# Recognizing a Helical Face of a Carboxymuconolactone Decarboxylase-like Protein

The target is a bacterial carboxymuconolactone decarboxylase-like domain-containing protein.

Target sequence: MTLDRRTIIAGAATLPLATEGQARAPEDRYARGLAQLEKVSGPHGEAVIQSLNDIAPDLGRYIVEFAYGDVFARPGLDLKTREIATVAALTAMGNARPQLKVHMKAAMRVGVSPTELIETILQMIPYAGFPSALNAVAVAREVFAEP

Starting binder sequence: DDDDDEASFLSLLAQLARLGRRVMEKYPGASGKARNRWYKMLFYLVRNRDNFPSDDDVIEEALKRIKEIAQGFGLSDEDFEELLSEFRELVAAA

Computed backbone of the complex, before any changes:
Amino acid sequence: MTLDRRTIIAGAATLPLATEGQARAPEDRYARGLAQLEKVSGPHGEAVIQSLNDIAPDLGRYIVEFAYGDVFARPGLDLKTREIATVAALTAMGNARPQLKVHMKAAMRVGVSPTELIETILQMIPYAGFPSALNAVAVAREVFAEP
Amino acid sequence: DDDDDEASFLSLLAQLARLGRRVMEKYPGASGKARNRWYKMLFYLVRNRDNFPSDDDVIEEALKRIKEIAQGFGLSDEDFEELLSEFRELVAAA
Repeated sequence: MTLDRRTIIAGAATLPLATEGQARAPEDRYARGLAQLEKVSGPHGEAVIQSLNDIAPDLGRYIVEFAYGDVFARPGLDLKTREIATVAALTAMGNARPQLKVHMKAAMRVGVSPTELIETILQMIPYAGFPSALNAVAVAREVFAEP
Repeated sequence: DDDDDEASFLSLLAQLARLGRRVMEKYPGASGKARNRWYKMLFYLVRNRDNFPSDDDVIEEALKRIKEIAQGFGLSDEDFEELLSEFRELVAAA
């Protein structure tokens, strides 16, 4: 059996190249990002984005498209693992308390337990020290006190 | 299939986002509240995705909200019907 050039060319033309190109368009990244943001953060994430529309709407768009559409939507880690990594990074930075609080709530939304949040904070002590961990525990206390 | 349903919903959401950008470009003097209501509509559709029996029900909800939002952009009834016609063509072509 011999494949001719039309069959080979037609097969190559049906590769998902055009579909992937549309998936990378700003509107496709935005839609994927909205779906991921809602799944991870829900109303708290929406509130952050809406709060930026009057002063820095492009920052809100970058958060939706890049952070959620391009990074959080990647299949290589599940959302629980991604939120544990995010809480760890923000704990270690020590200077992003509002974002740490949002992400602790998001972590619990996607299945991270209060025990796992505390373990995540404790894991950062060797690398970020006790002051950053103490600040993160204070944030966790606020999160656990909310309904 | 769940993957096909998600892809179909995301395609619809992308078309609504594209339409919103075109409307905002065409009517740049619209109120900030009207612009923010477009984003709020998108969040509402995503949040309530599982409450809609089909993509047709999502489209009907979107059309209802678009009419309310379009009044904030200052669209005439004629301009609004043109907007709806463009949206329906985009959805039908997808």

No binding was measured here; the structures and the effects of each substitution are all output of a structure prediction model.

## Binder Leu13 and Phe43, facing target Leu34

The first trial made the substitution L13I in helix 1 of the binder. The variant was predicted to bind about as well as the starting design, which therefore stayed the running best. Leu13 had lain against Ala31 and Leu34 of the target, whereas Ile13 kept only Ala31. The two side chains are similar in size and equally nonpolar, which may be why the loss of one neighbor cost so little.

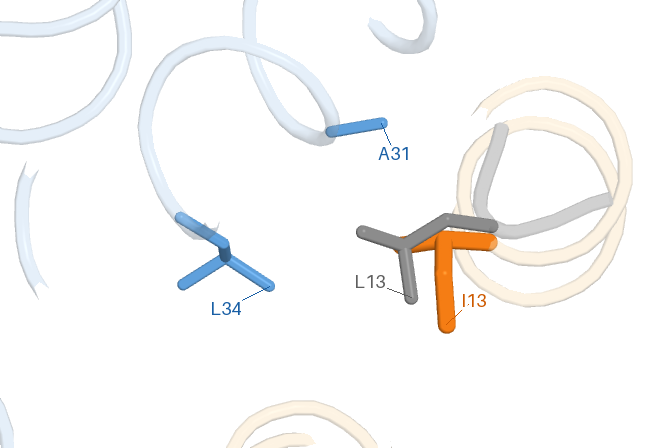
Binder substitution L13I beside target residues Ala31 and Leu34, with the old side chain in gray, the new one in orange and the target's residues in blue. Dashes in these pictures mark polar contacts in a single prediction; the text follows the consensus of the predictions, so the two can differ.

The second trial turned to helix 2, with F43M. This variant was predicted to bind far better than the starting design and became the running best. Phe43 had touched target residues Leu34, Leu37, Glu46 and Ile49. Met43 kept the first three, gave up Ile49 and gained Glu38. Nearby, binder Arg35 now hydrogen-bonded to the backbone of target Asn53, and binder Tyr39 moved from target Tyr30 and Asn53 to Leu34. Methionine is nonpolar like phenylalanine but more flexible, so it probably suited this mixed surface better while letting its neighbors resettle.

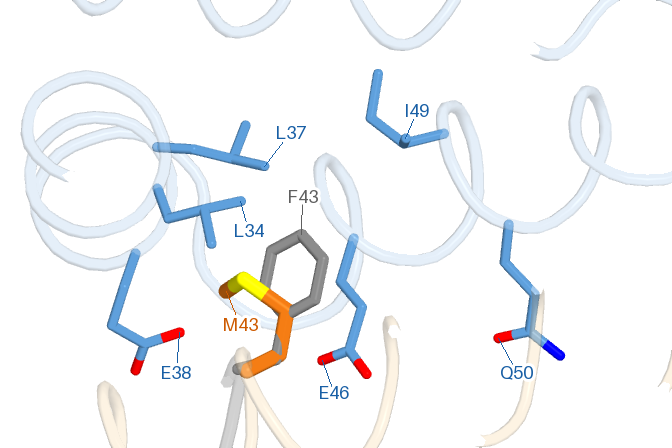
Binder substitution F43M among target residues Leu34, Leu37, Glu38, Glu46, Ile49 and Gln50.

## Binder helix 2 along target Glu46, Gln50 and Asn53

In the third trial the substitution was N36W. Its predicted binding was far worse, and Met43 was carried forward without it. Asn36 had hydrogen-bonded to target Asn53 and to the backbone of target Gln50. Trp36 lay against Glu46 and Gln50 but made neither hydrogen bond, and the binder settled in a different position, where Arg35 lost its contacts with Asn53. A bulky aromatic ring was probably a poor replacement for a small polar side chain in this polar spot.

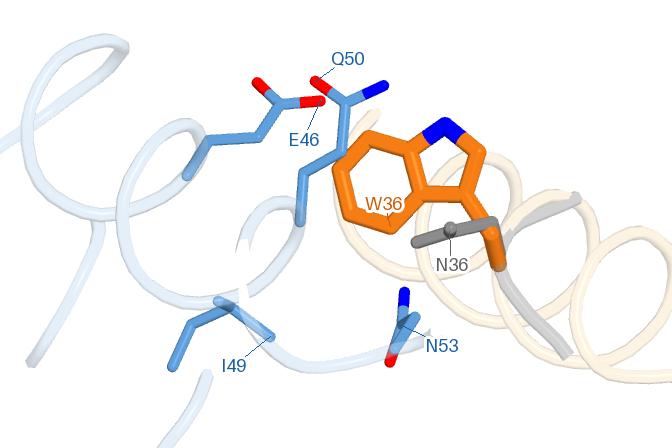
Binder substitution N36W near target residues Glu46, Ile49, Gln50 and Asn53, with the old binder laid onto the new pose.

The fourth trial tested K40T, one turn further along the same helix. It was predicted to bind worse than the running best, which was kept. Lys40 had only grazed target Glu46 and Gln50, and Thr40 actually gained a hydrogen bond to Gln50. Around it, however, binder Asn36 lost its packing against Asn53, Tyr39 its hydrogen bond to the backbone of Glu46, and Met43 its contact with Leu37. Removing a positive charge close to Glu46 may also have counted against the variant.

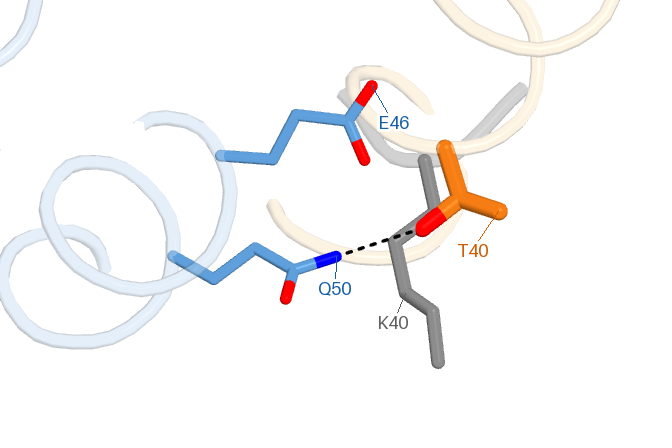
Binder substitution K40T beside target residues Glu46 and Gln50.

M43A, the fifth trial, shortened the side chain that the second trial had introduced. The variant was predicted to bind far worse, so Met43 remained. Where methionine had reached target Leu34, Leu37, Glu38 and Glu46, alanine made only a marginal contact with Glu46, and the binder shifted on the target. The likely reason is size: alanine is too small to fill the space that methionine occupied.

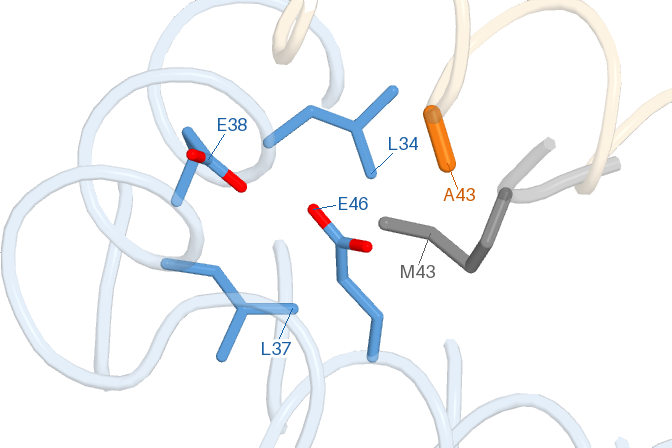
Binder substitution M43A among target residues Leu34, Leu37, Glu38 and Glu46.

## Binder Arg18 beside target Glu27

The sixth trial reversed a charge in helix 1 with R18E. The variant was predicted to bind worse, and the running best was unchanged. Arg18 had rested against target Glu27; Glu18 held no lasting contact with the target. The binder also moved, and the neighboring Arg21 lost its salt bridge with Glu27. Placing a negative side chain near a negative target residue probably caused repulsion where there had been attraction.

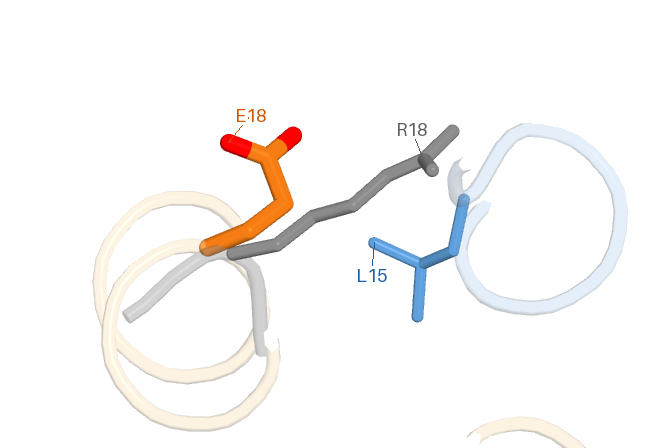
Binder substitution R18E, with the old binder laid onto the new pose and target residue Leu15 drawn nearby.

## Both binder helices, from target Ala31 to Pro57

The seventh trial combined two substitutions in helix 2, R35Y + L42V. Together they were predicted to bind far worse, and neither was kept. Arg35 had packed against target Asn53 and Pro57 and hydrogen-bonded to the backbone of Asn53, while Leu42 had covered Leu34. The model could not place the variant with confidence, so its new contacts cannot be read. Loss of the arginine's polar reach is one possible cause, but the pair leaves the two effects unseparated.

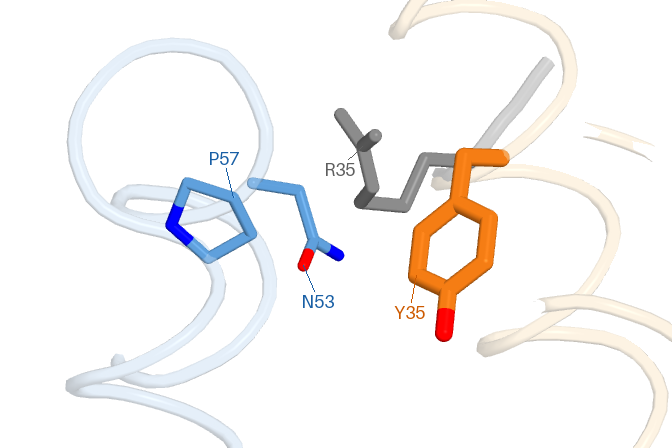
Binder substitution R35Y near target residues Asn53 and Pro57, with the variant laid onto the earlier design's pose.

The eighth trial joined the two helices in one test, L10Q + V46I. Predicted binding was again far worse, leaving the running best in place. Leu10 had packed on target Ala31, and Val46 on Leu34 and Glu38. No reliable position emerged for the variant. A polar glutamine in place of a nonpolar leucine against alanine is a plausible weakness, though the trial cannot say how much V46I contributed.

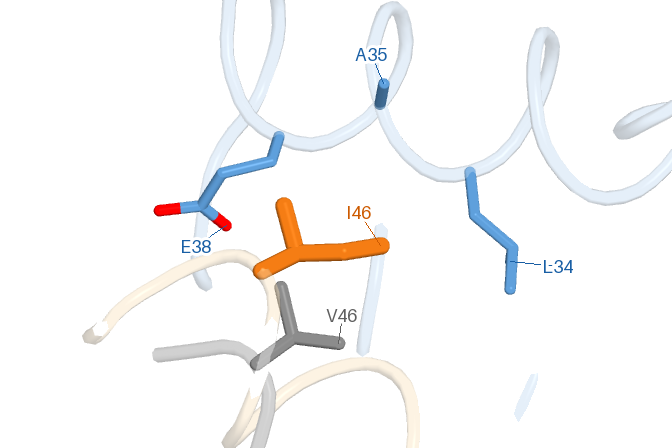
Binder substitution V46I near target residues Leu34, Ala35 and Glu38.

R47Y stood alone in the ninth trial. It was predicted to bind far worse than the running best and was not adopted. Arg47 had formed salt bridges with target Glu38 and Glu46, also packing on Glu38. With tyrosine there, the model lost confidence in where the binder sat. Tyrosine carries no positive charge to pair with the two glutamates, which probably explains much of the harm.

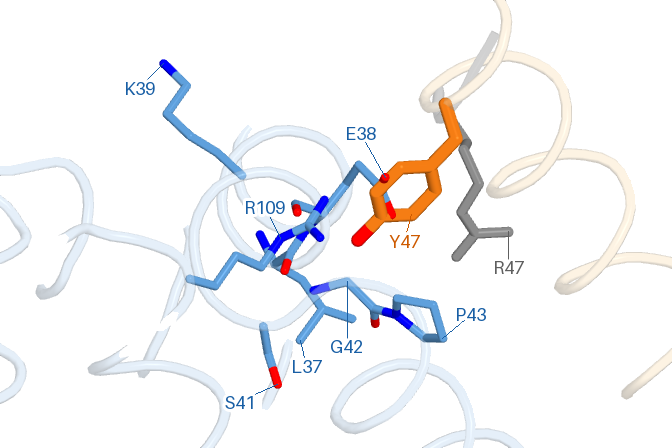
Binder substitution R47Y near target residues Leu37, Glu38, Lys39, Ser41, Gly42, Pro43 and Arg109, with the variant laid onto the earlier design's pose.

The tenth trial returned to helix 1 with L10P. Here too the variant was predicted to bind far worse, so Leu10 stayed. Leucine had packed against target Ala31, but the proline variant had no dependable placement from which to read a replacement contact. Proline fits poorly within a helix, so the damage may have come from the binder's own shape as much as from the lost leucine.

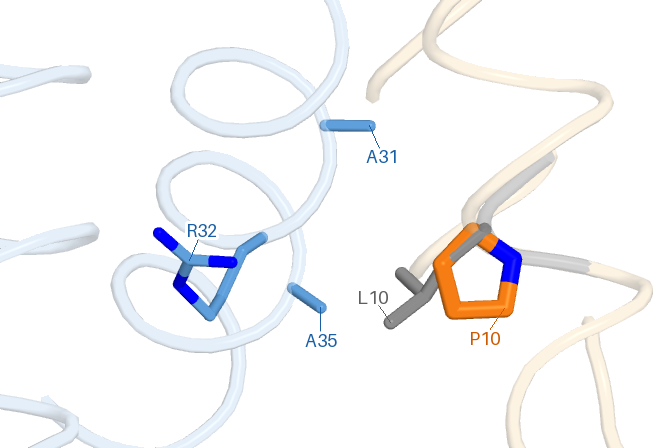
Binder substitution L10P near target residues Ala31, Arg32 and Ala35, with the variant laid onto the earlier design's pose.

The eleventh trial paired R35G + R47W, replacing two arginines of helix 2. The pair was predicted to bind far worse, and both arginines were retained. They had served different parts of the target: Arg35 met Asn53 and Pro57, and Arg47 paired with Glu38 and Glu46. The variant's position was again uncertain. Losing two positive charges facing an acidic target surface is a likely contributor, but the share of each substitution is unknown.

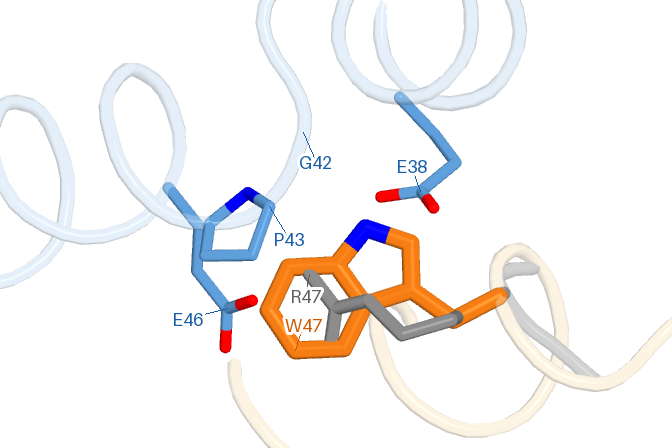
Binder substitution R47W near target residues Glu38, Gly42, Pro43 and Glu46, with the variant laid onto the earlier design's pose.

In the twelfth trial, Leu13 was replaced through L13H. The prediction was far worse binding, and the running best stood. Leu13 had been packing on target Ala31, and the model found no trustworthy arrangement for the histidine variant. Histidine is much more polar than leucine, so it was probably a poor match for this nonpolar contact.

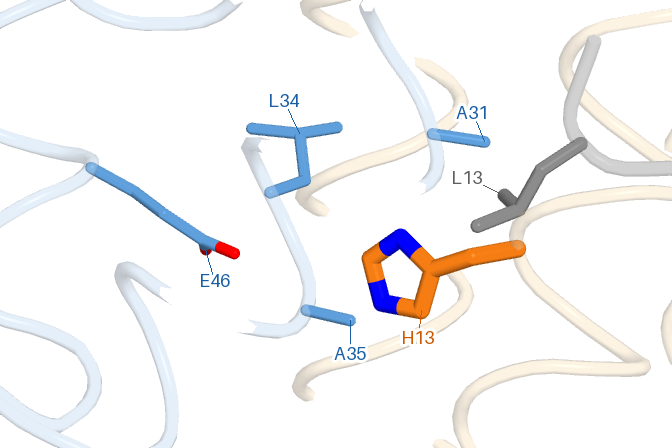
Binder substitution L13H near target residues Ala31, Leu34, Ala35 and Glu46.

The thirteenth trial made V46I + R47D in adjacent positions of helix 2. It was predicted to bind far worse and was set aside. Val46 had touched Leu34 and Glu38, while Arg47 had bridged to Glu38 and Glu46. The variant could not be positioned confidently. Aspartate would put a negative charge near two negative target residues, a probable source of repulsion, although V46I may have added to the loss.

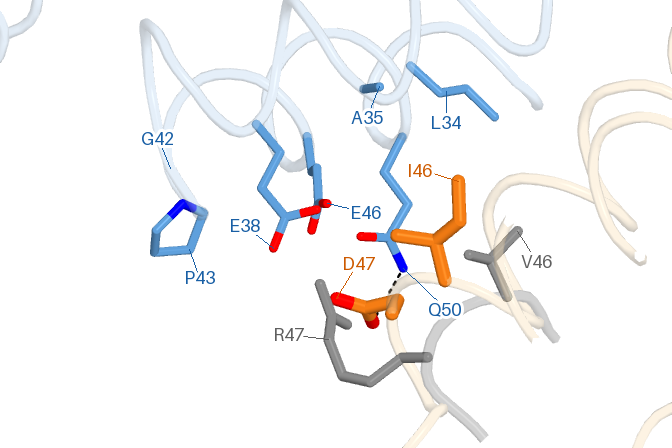
Binder substitutions V46I and R47D near target residues Leu34, Ala35, Glu38, Gly42, Pro43, Glu46 and Gln50.

## Binder positions 14, 18, 35 and 39

The fourteenth trial combined A14G in helix 1 with Y39F in helix 2. The pair was predicted to bind better than the running best and replaced it, so both substitutions were carried forward. Gly14 came close to target Asp28 and Ala31 only marginally, where Ala14 had packed on Glu27. Phe39 kept tyrosine's packing on Leu34, Glu46, Ile49 and Gln50 but gave up the hydrogen bond to the backbone of Glu46. Meanwhile, binder Arg18 exchanged its contact with Glu27 for a salt bridge with Asp28, and Arg21 lost its salt bridge with Glu27. The less polar ring may suit the nonpolar neighbors, but the gain cannot be assigned to either substitution.

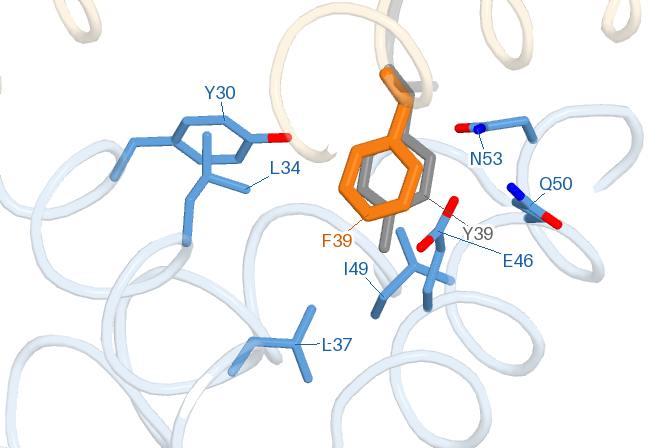
Binder substitution Y39F among target residues Tyr30, Leu34, Leu37, Glu46, Ile49, Gln50 and Asn53.

R18Y followed as the fifteenth trial. This variant was predicted to bind far worse, and Arg18 was kept. The arginine's salt bridge with target Asp28 gave way to tyrosine packing on Glu27. The binder shifted as well, costing Asn36 its contacts with Asn53 and the backbone of Gln50, and Met43 its contact with Leu37. An uncharged ring probably could not replace a positive charge beside these acidic residues.

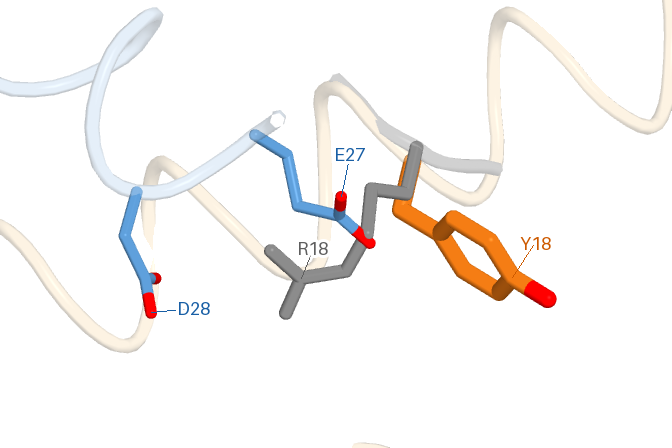
Binder substitution R18Y beside target residues Glu27 and Asp28.

The sixteenth trial brought together R35K + F39V. Its predicted binding was far worse, so neither substitution went forward. Lys35 still touched target Asn53 but no longer Pro57. Val39 lost the packing on Leu34, Glu46 and Ile49 and met Tyr30, Gln50 and Asn53 only weakly, in a shifted pose. Valine's smaller size probably left much of phenylalanine's surface unreplaced, though R35K may share the blame.

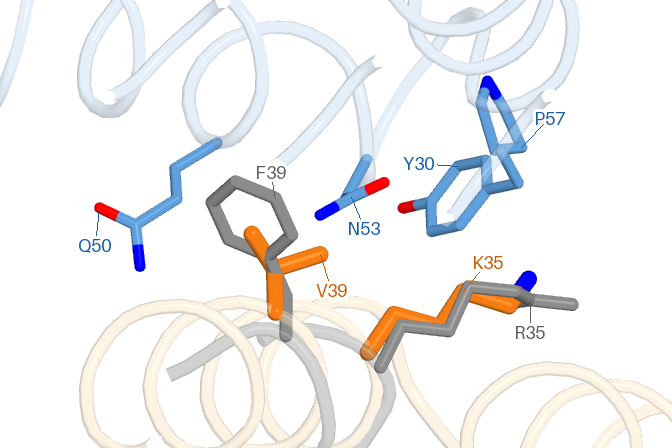
Binder substitutions R35K and F39V near target residues Tyr30, Gln50, Asn53 and Pro57, with the old binder laid onto the new pose.

## Binder loop position 75 and helix 2

The seventeenth trial changed a loop residue, L75M. Predicted binding was about the same, and the running best was left as it was. Neither leucine nor methionine held a lasting contact with the target, which fits the absence of a clear effect.

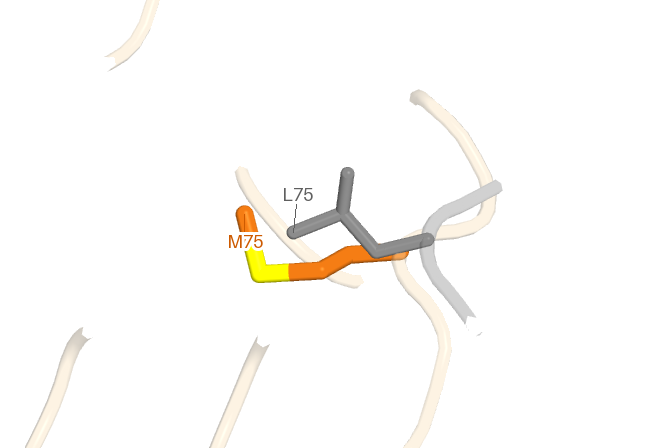
Binder substitution L75M, with no target residue close enough to be drawn.

The eighteenth trial made F39Y + R47K. The pair was predicted to bind worse, and the running best was retained. Tyr39 regained the hydrogen bond to the backbone of target Glu46 but lost packing on Glu46 itself. Lys47 kept its salt bridge with Glu46 but not the one with Glu38. The binder shifted, and Met43 and Val46 lost contacts with Leu37 and Leu34 respectively. The weaker charge pairing at position 47 may have mattered, but the two effects remain entangled.

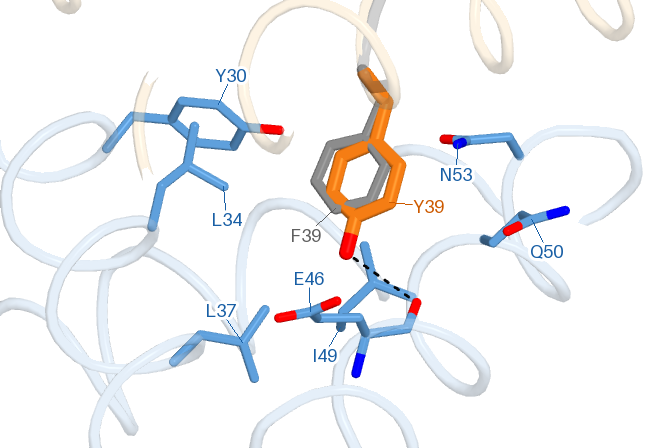
Binder substitution F39Y among target residues Tyr30, Leu34, Leu37, Glu46, Ile49, Gln50 and Asn53, with the old binder laid onto the new pose.

## The complete interface

The overall best design carried F43M + A14G + Y39F and was predicted to bind far better than the starting design.

Final binder sequence: DDDDDEASFLSLLGQLARLGRRVMEKYPGASGKARNRWFKMLMYLVRNRDNFPSDDDVIEEALKRIKEIAQGFGLSDEDFEELLSEFRELVAAA

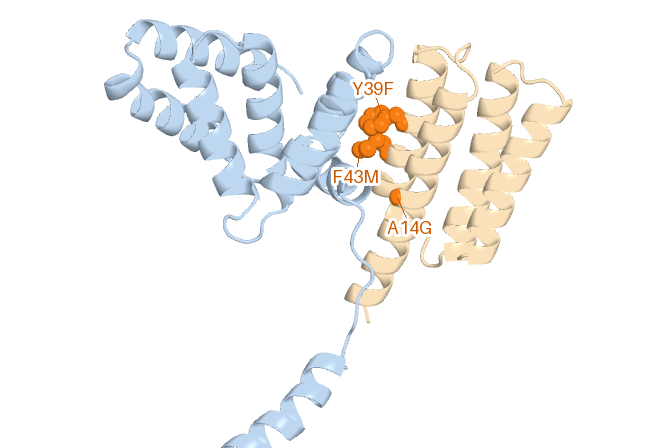
The whole final complex, with the target in pale blue, the binder in pale orange and the side chains that differ from the start as orange spheres.

## What this target wants from a binder

The predictions favor two binder helices that combine nonpolar packing with well-placed positive charge. At position 43, a flexible, nonpolar methionine was favored over both phenylalanine and alanine, spanning target Leu34, Leu37, Glu38 and Glu46. Position 39 appears to want a large aromatic side chain; phenylalanine is the current choice, but its advantage over tyrosine was never isolated. In helix 1, position 13 accepted leucine or isoleucine but not histidine, and position 10 favored leucine over proline.

Charge matters at the acidic patches. Arginine was favored at position 18, near target Glu27 and Asp28, over glutamate or tyrosine. At position 47, arginine facing Glu38 and Glu46 was favored over tyrosine; the other replacements there also fared poorly, but always alongside a second substitution. Asn36 is best kept for its hydrogen bonds around Gln50 and Asn53, and lysine was preferred to threonine at position 40.

Arg35, Leu42 and Val46 are sensible to retain, with less certainty, because they were changed only in combination. The benefit of Gly14 is equally unresolved. What the predictions advise against is negative charge facing the target's acidic residues, a bulky ring in place of Asn36, and undersized side chains where Met43 and, more tentatively, Phe39 pack. Position 75, away from the interface, offers little leverage.